# A helical minibinder against SdhE

The target is FAD assembly factor SdhE from Alphaproteobacteria.

Target sequence: MRSWRRGMKEMDLILGPFADTALAALSDADLDAYESLLSENDQDLYLWVTAVRDAPPEHVPILDTIRGSVTAMPR

Starting binder sequence: PSEEELRAAYERAAREIVEEMRRRLRPLLEEARGASPRELRAIRVAGGGIHKAYAIALNFVPGVPEGLRERFDRYFREFMAALAAQ

The two are predicted to dock like this:
Amino acid sequence: MRSWRRGMKEMDLILGPFADTALAALSDADLDAYESLLSENDQDLYLWVTAVRDAPPEHVPILDTIRGSVTAMPR
Amino acid sequence: PSEEELRAAYERAAREIVEEMRRRLRPLLEEARGASPRELRAIRVAGGGIHKAYAIALNFVPGVPEGLRERFDRYFREFMAALAAQ
């Protein structure tokens, strides 16, 4: 029971706050990059977002942006 | 716990994930009222991120009933349709 909440919390901490509060300030290029990231396989995305595995180079800049946004937000 | 108890617990978890995604999408629809085309794009992308995060969470749950997966997909389609109607 709690394992799915923990997995959801990790994804929500990374993707949710970025989605809720930071997207209005993003350039069109950053929005394009975020959409491209979201088109990827669910399991691959999870491993990249949680830093268990290195992301492909094309996704690194938007992931760095997302991580910077999450680190700056109170939780 | 018995096999039946585990199955019931997994089904409850799946239902919670499905309904929580819906609850997280709802404030975005409120923000969409009167939103500019640029803001609507950002809201749509944010909804996609929420949908993706909860899809991943749902994948952690073994044996999710087809009806709950269909409900999950339907809620996101309804969200996207509501944005398109703006």
């Amino acid at each position: 029971m709690r394992s799915w909440r923990r997995g959801m919390k990790e994804m929500d901490l990374i993707l949710g706050p970025f989605a809720d509060t930071a997207l209005a300030a993003l350039s069109d290029a950053d929005l394009d990059a975020y959409e491209s990231l979201l088109s990827e396989n669910d399991q691959d995305l999870y491993l990249w977002v949680t830093a268990v595995r290195d992301a492909p180079p094309e996704h690194v800049p938007i992931l760095d942006t997302i991580r910077g946004s999450v680190t700056a937000m109170p939780r | 716990p018995s096999e039946e108890e585990l199955r019931a617990a997994y089904e409850r978890a799946a239902r919670e994930i499905v309904e929580e995604m819906r609850r997280r999408l709802r404030p975005l629809l409120e923000e969409a009222r009167g939103a500019s085309p640029r803001e609507l794009r950002a809201i749509r992308v944010a909804g996609g991120g929420i949908h993706k995060a909860y899809a991943i969470a749902l994948n952690f749950v073994p044996g999710v009933p087809e009806g709950l997966r269909e409900r999950f997909d339907r809620y996101f389609r309804e969200f996207m349709a509501a944005l398109a109607a703006q």

Every structure and every effect reported here comes from computer prediction, not from measurement.

## Along binder helix 2

The first variant combines A13E in helix 1 with V45I and G48L in helix 2. Binder A13 rests on target W4, V45 lies against target L23, L31, Y34 and E35, and G48 only grazes target L38. The variant is expected to be a stronger binder and becomes the current lead. E13 adds a hydrogen bond to W4, I45 keeps all its partners but L23, and L48 reaches E35. Fuller coverage of the target probably helps, though no one swap can claim the credit.

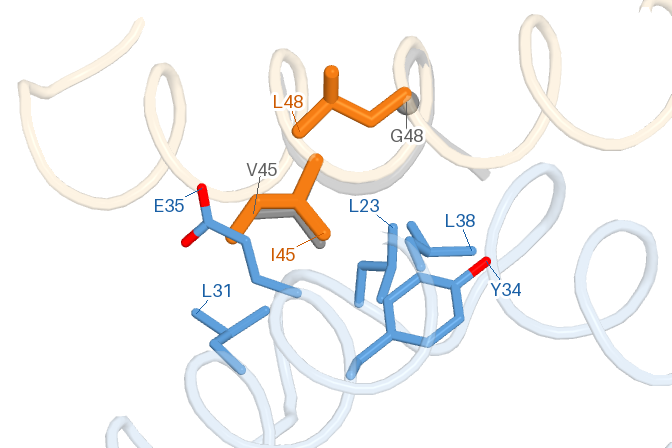
V45I and G48L near target L31, Y34 and E35, with old side chains gray, new ones orange and target residues blue. These views use one predicted model apiece and draw its polar contacts as dashes; the discussion ignores those that don't recur across predictions.

Next come A53Y and A55S, where one alanine touches target M8 and the other hardly reaches target D42. The pair is predicted to strengthen binding and is carried forward. Y53 spreads across target M8, M11, D12 and L15, while S55 hydrogen-bonds to D42, although binder E13 loses its bond to W4. A ring plausibly suits the methionine-rich patch, and a hydroxyl the carboxylate.

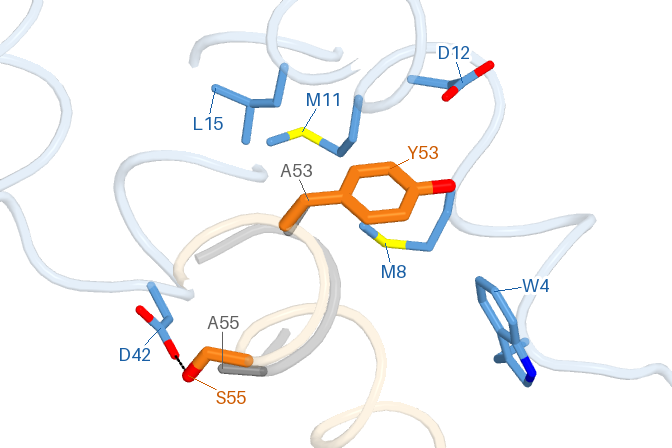
A53Y and A55S with target M8, M11, D12, L15 and D42.

A42V enlarges a binder residue that, in the current lead, just brushes target L23. The swap is computed to be favorable and is kept. V42 sits on target L23 and A24, and binder R38 gains a hydrogen bond to the A24 backbone. The two added methyl groups seem to fill a small nonpolar gap.

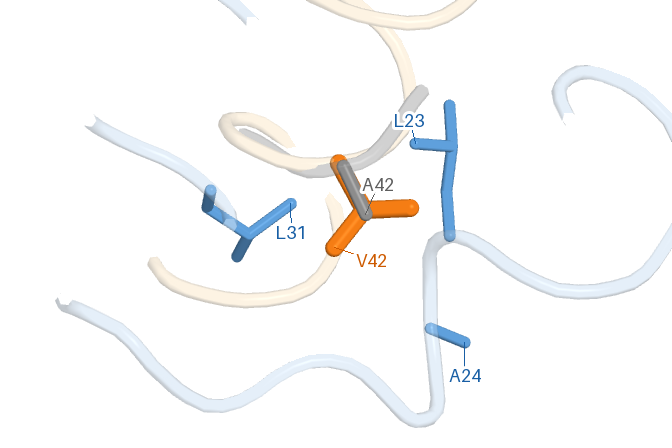
A42V beside target L23, A24 and L31.

R41Q and V42T alter the binder's salt bridge to target D32 and its packing on L23 and A24. The modelled interaction stays about the same, and the current lead stands. Q41 leans on target L31, T42 retains only L23, and binder R38 loses its bond to A24. The D32 bridge appears dispensable, unless the swaps offset each other.

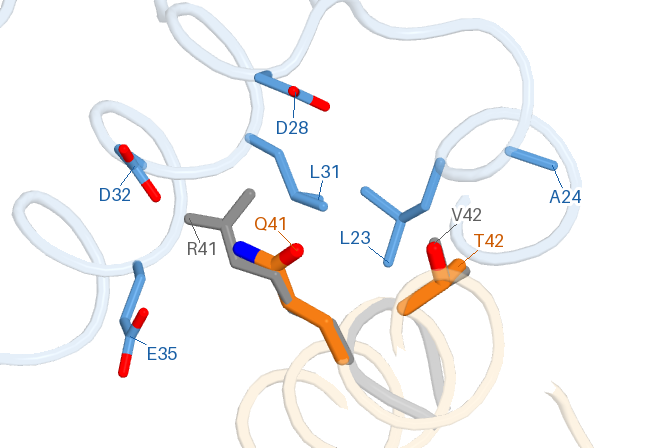
R41Q and V42T near target L23, A24, L31 and D32.

## Helix 1 and the middle of helix 2

L6I changes a helix 1 residue that has no lasting contact with the target. Predicted binding is essentially unchanged, and the swap is not kept. I6 finds no partner either, which probably explains the indifference.

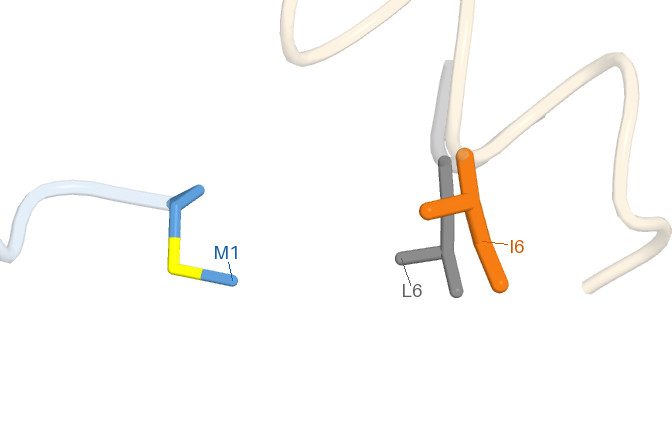
L6I shown with target M1.

Y53A and A57D arrive together. Binder Y53 covers target M8, M11 and D12 and hydrogen-bonds to D12, while A57 nestles against W4 and M8. The modelled interaction gets weaker. A53 scarcely reaches the target, and D57 loses W4 and brings its negative charge close to D12. Lost packing and charge repulsion could both contribute.

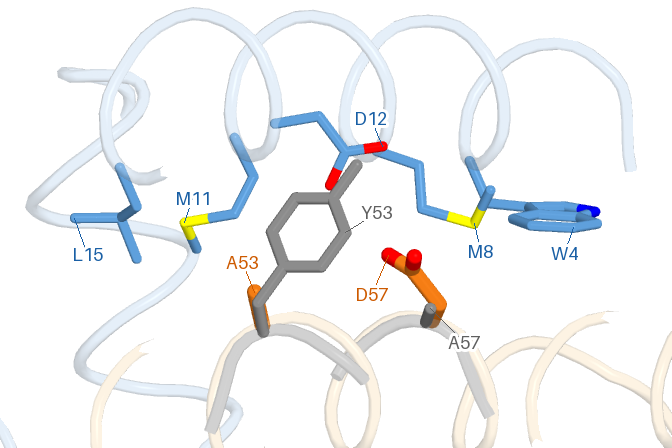
Y53A and A57D near target W4, M8, M11 and D12.

V42Y puts a ring in place of the binder valine on target L23 and A24. It is computed to be roughly neutral, so valine stays. Y42 extends to target L31, but binder R38 loses its hydrogen bond to A24. Position 42 seems to tolerate extra bulk without profiting from it.

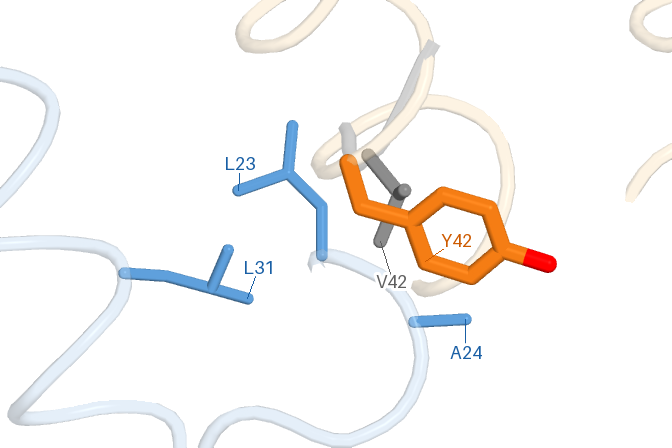
V42Y against target L23, A24 and L31.

S55Y, I56L and A57N change three consecutive binder residues. S55 hydrogen-bonds to target D42, I56 contacts M8, D42 and Y46, and A57 touches W4 and M8. This variant is expected to be a much weaker binder. Y55 merely lies against D42, L56 loses Y46, and N57 loses W4. The stretch probably needs a close fit, although the three effects cannot be separated.

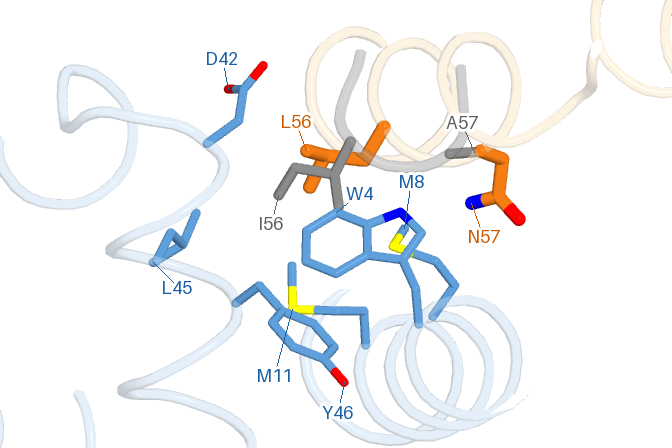
I56L and A57N among target W4, M8, D42 and Y46.

Another variant carries R24K, Y53F and I56W. Binder R24 pairs with target D20, Y53 packs around M8 and M11 and bonds to D12, and I56 spans M8, D42 and Y46. The set is predicted to weaken binding sharply. K24 forms no salt bridge, and F53 lacks the hydroxyl for D12. W56 adds target M11, but binder F60 loses target G7 and M8, suggesting that tryptophan crowds its neighbor.

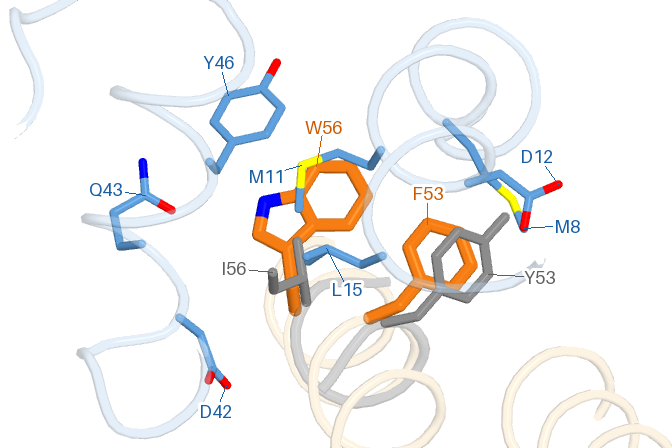
I56W and Y53F near target M8, M11, D12, D42 and Y46.

R41T and G49Y replace the binder arginine paired with target D32 and a glycine that barely meets target L38. The modelled interaction gets stronger, and this variant becomes the current lead. T41 makes no lasting contact, whereas Y49 fits against target L15, A19 and L38. Binder I56 picks up M11, while Y53 gives up M11 and its hydrogen bond to D12. The new ring likely fills a nonpolar hollow, though it is not tested alone.

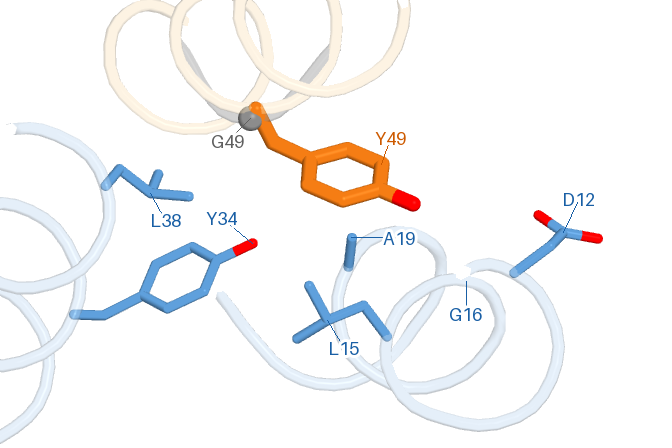
G49Y among target L15, A19 and L38.

## Around target W4 and R5

E16V replaces a binder glutamate that packs against and hydrogen-bonds to target W4 while forming a salt bridge with R5. The swap is computed to be unfavorable. V16 hardly touches either residue, presumably because it has neither the reach nor the charge of glutamate.

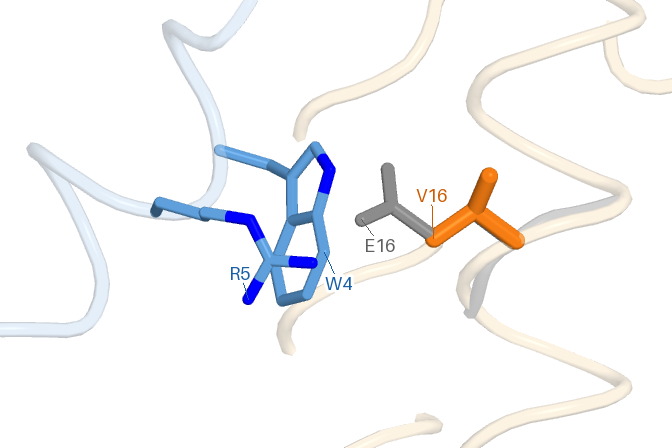
E16V beside target W4 and R5.

E20L is paired with F60Y. Binder E20 forms another salt bridge to target R5, and F60 lies on W4, G7, M8 and Y46. The result is expected to be a weaker binder. L20 trades R5 for contact with W4, Y60 hydrogen-bonds to Y46, and binder E16 slips off W4. The new contacts apparently fail to repay the lost ones.

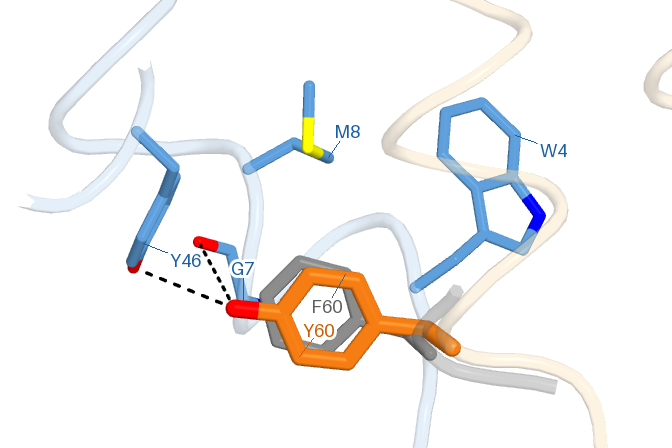
F60Y near target W4, G7, M8 and Y46.

F60Y returns with E13L and L48A. Besides the four partners of F60, this involves binder E13 on target W4 and L48 on target E35. The modelled interaction gets much weaker. L13 still touches W4, but A48 loses E35, Y60 loses G7 and M8 despite bonding to Y46, and binder E16 lets go of W4 and R5. Loosening at several sites may explain the size of the drop.

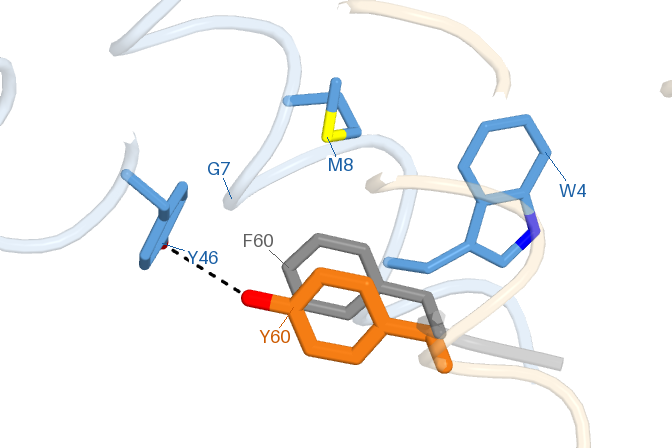
F60Y with target W4, G7, M8 and Y46.

## Across the length of the interface

R38V and F60K act at opposite ends of helix 2. Binder R38 bonds to the backbone of target A24 and L26 and pairs with D28, while F60 covers W4, G7, M8 and Y46. The combination is computed to be highly unfavorable. The binder cannot be placed reliably, so its new contacts are unknown. Valine cannot make arginine's polar bonds, and lysine probably suits the nonpolar patch poorly.

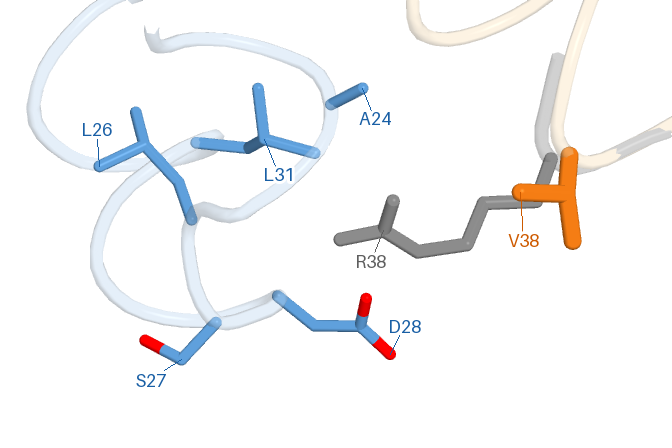
R38V, laid onto the earlier design's pose, near target A24, L26 and D28.

I17N, E20A and I56M follow. Binder I17 rests on target W4, E20 pairs with R5, and I56 contacts M8, M11, D42 and Y46. Together they are predicted to weaken binding greatly. N17 and A20 make no lasting contact, binder E13 and E16 lose W4, and M56 loses Y46. Much of helix 1's hold on the target disappears, a likely cause.

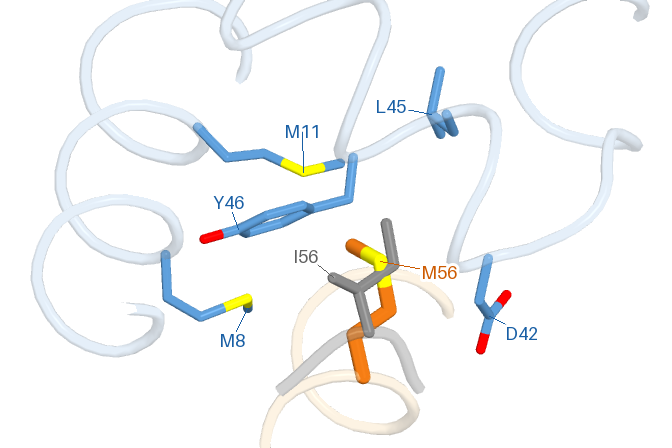
I56M among target M8, M11, D42 and Y46.

Y49G and A57S replace the binder ring on target L15, A19 and L38 and the alanine on W4 and M8. The modelled interaction weakens. Both new residues only skim the target, and binder E16 loses W4 and R5. This fits a role for the ring at position 49, though serine may share the blame.

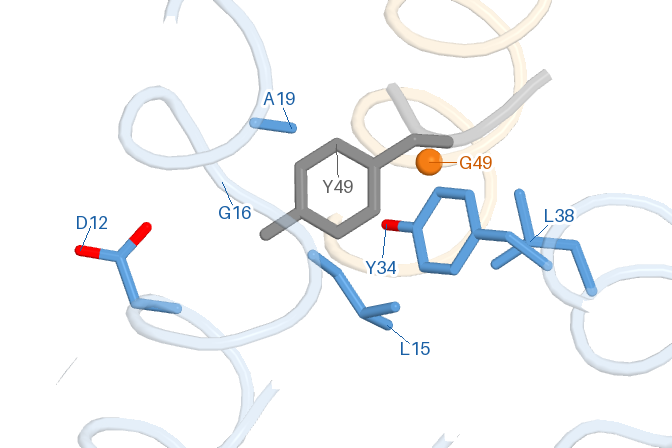
Y49G near target L15, A19 and L38.

In the variant with E31Q, Y53N and F60L, binder E31 starts without a steady partner, Y53 lies on target M8 and D12, and F60 on W4, G7, M8 and Y46. It is expected to be a far weaker binder. Q31 stays uninvolved, N53 barely reaches the target, and L60 keeps only G7. The smaller side chains probably leave the surface around M8 poorly covered.

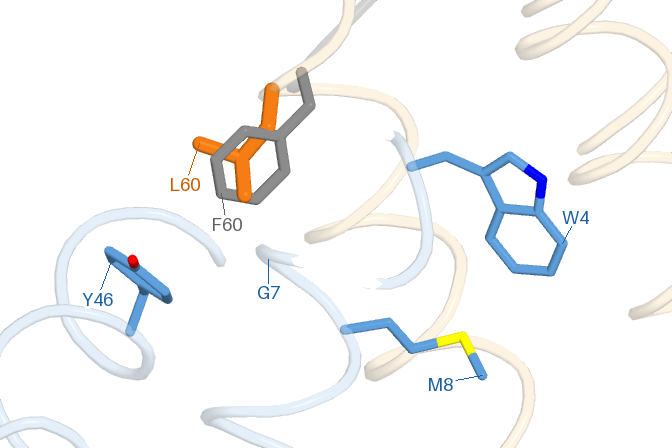
F60L beside target W4, G7, M8 and Y46.

E16D, Y49R and I56S affect the binder's contacts with target W4 and R5, with L15, A19 and L38, and with M8, M11, D42 and Y46, respectively. The trio is computed to be strongly unfavorable. The binder shifts position, D16 has no steady partner, R49 makes only glancing contacts, and S56 retains just M8. Aspartate may be too short, and the other two too polar for their sites.

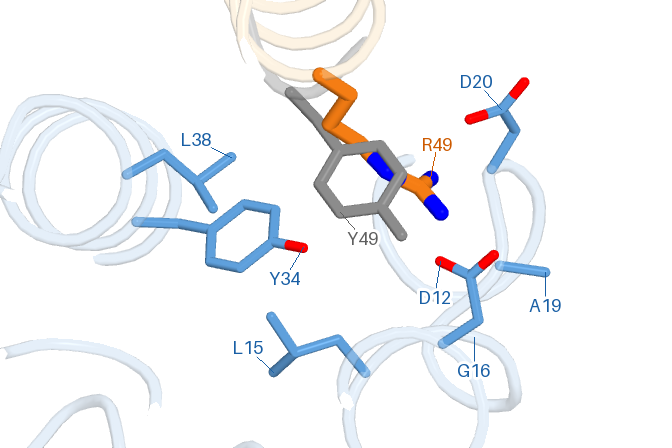
Y49R near target D12, L15, A19, D20 and L38.

R38G and Y53A remove the binder arginine that holds target A24, L26 and D28 and the ring on M8 and D12. The modelled interaction gets far weaker. G38 touches nothing consistently, A53 keeps only M8, and binder E16 loses W4. Losing two well-separated anchors is the likely reason, and glycine may also loosen the helix.

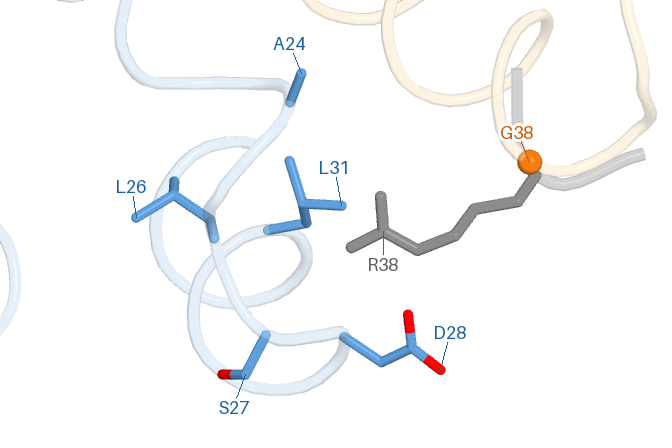
R38G near target A24, L26 and D28.

## What SdhE asks of a binder

The best design overall is the lead reached with R41T and G49Y, which also carries A13E, A42V, V45I, G48L, A53Y and A55S. It is expected to be a much stronger binder than the starting design, and its interface is modelled with confidence.

Final binder sequence: PSEEELRAAYEREAREIVEEMRRRLRPLLEEARGASPRELTVIRIAGLYIHKYYSIALNFVPGVPEGLRERFDRYFREFMAALAAQ

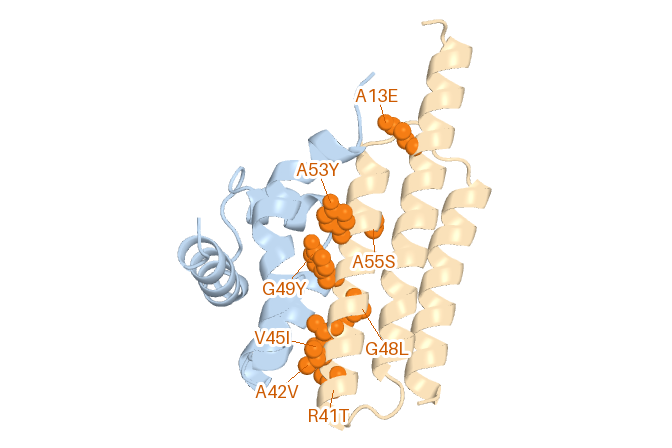
The whole final complex, with the target pale blue, the binder pale orange and side chains that differ from the start as orange spheres.

The predictions favor a well-filled, largely nonpolar face on helix 2. Binder V42, I45 and L48 follow the target from L23 to E35, and Y49 covers target L15, A19 and L38. Binder Y53, I56, A57 and F60 surround target M8 and reach out to W4, M11, D12 and Y46. Rings are favored at positions 49, 53 and 60, isoleucine at 56, and a small nonpolar residue at 57.

Around this core, the predictions favor matched polar partners: binder E16 and E20 for target R5, R24 for target D20, R38 for target D28 and the nearby backbone, and S55 for target D42. Binder E13, E16 and I17 flank target W4, and K52, never varied, pairs with D42. Positions 6 and 41 appear tolerant.

The predictions argue against shrinking the rings, placing charges in the nonpolar core, enlarging positions 56 and 57, or stripping E16 or R38 of their reach and charge. Most of this evidence comes from combined swaps, and only the gain from A42V and the loss from E16V are traced to single changes.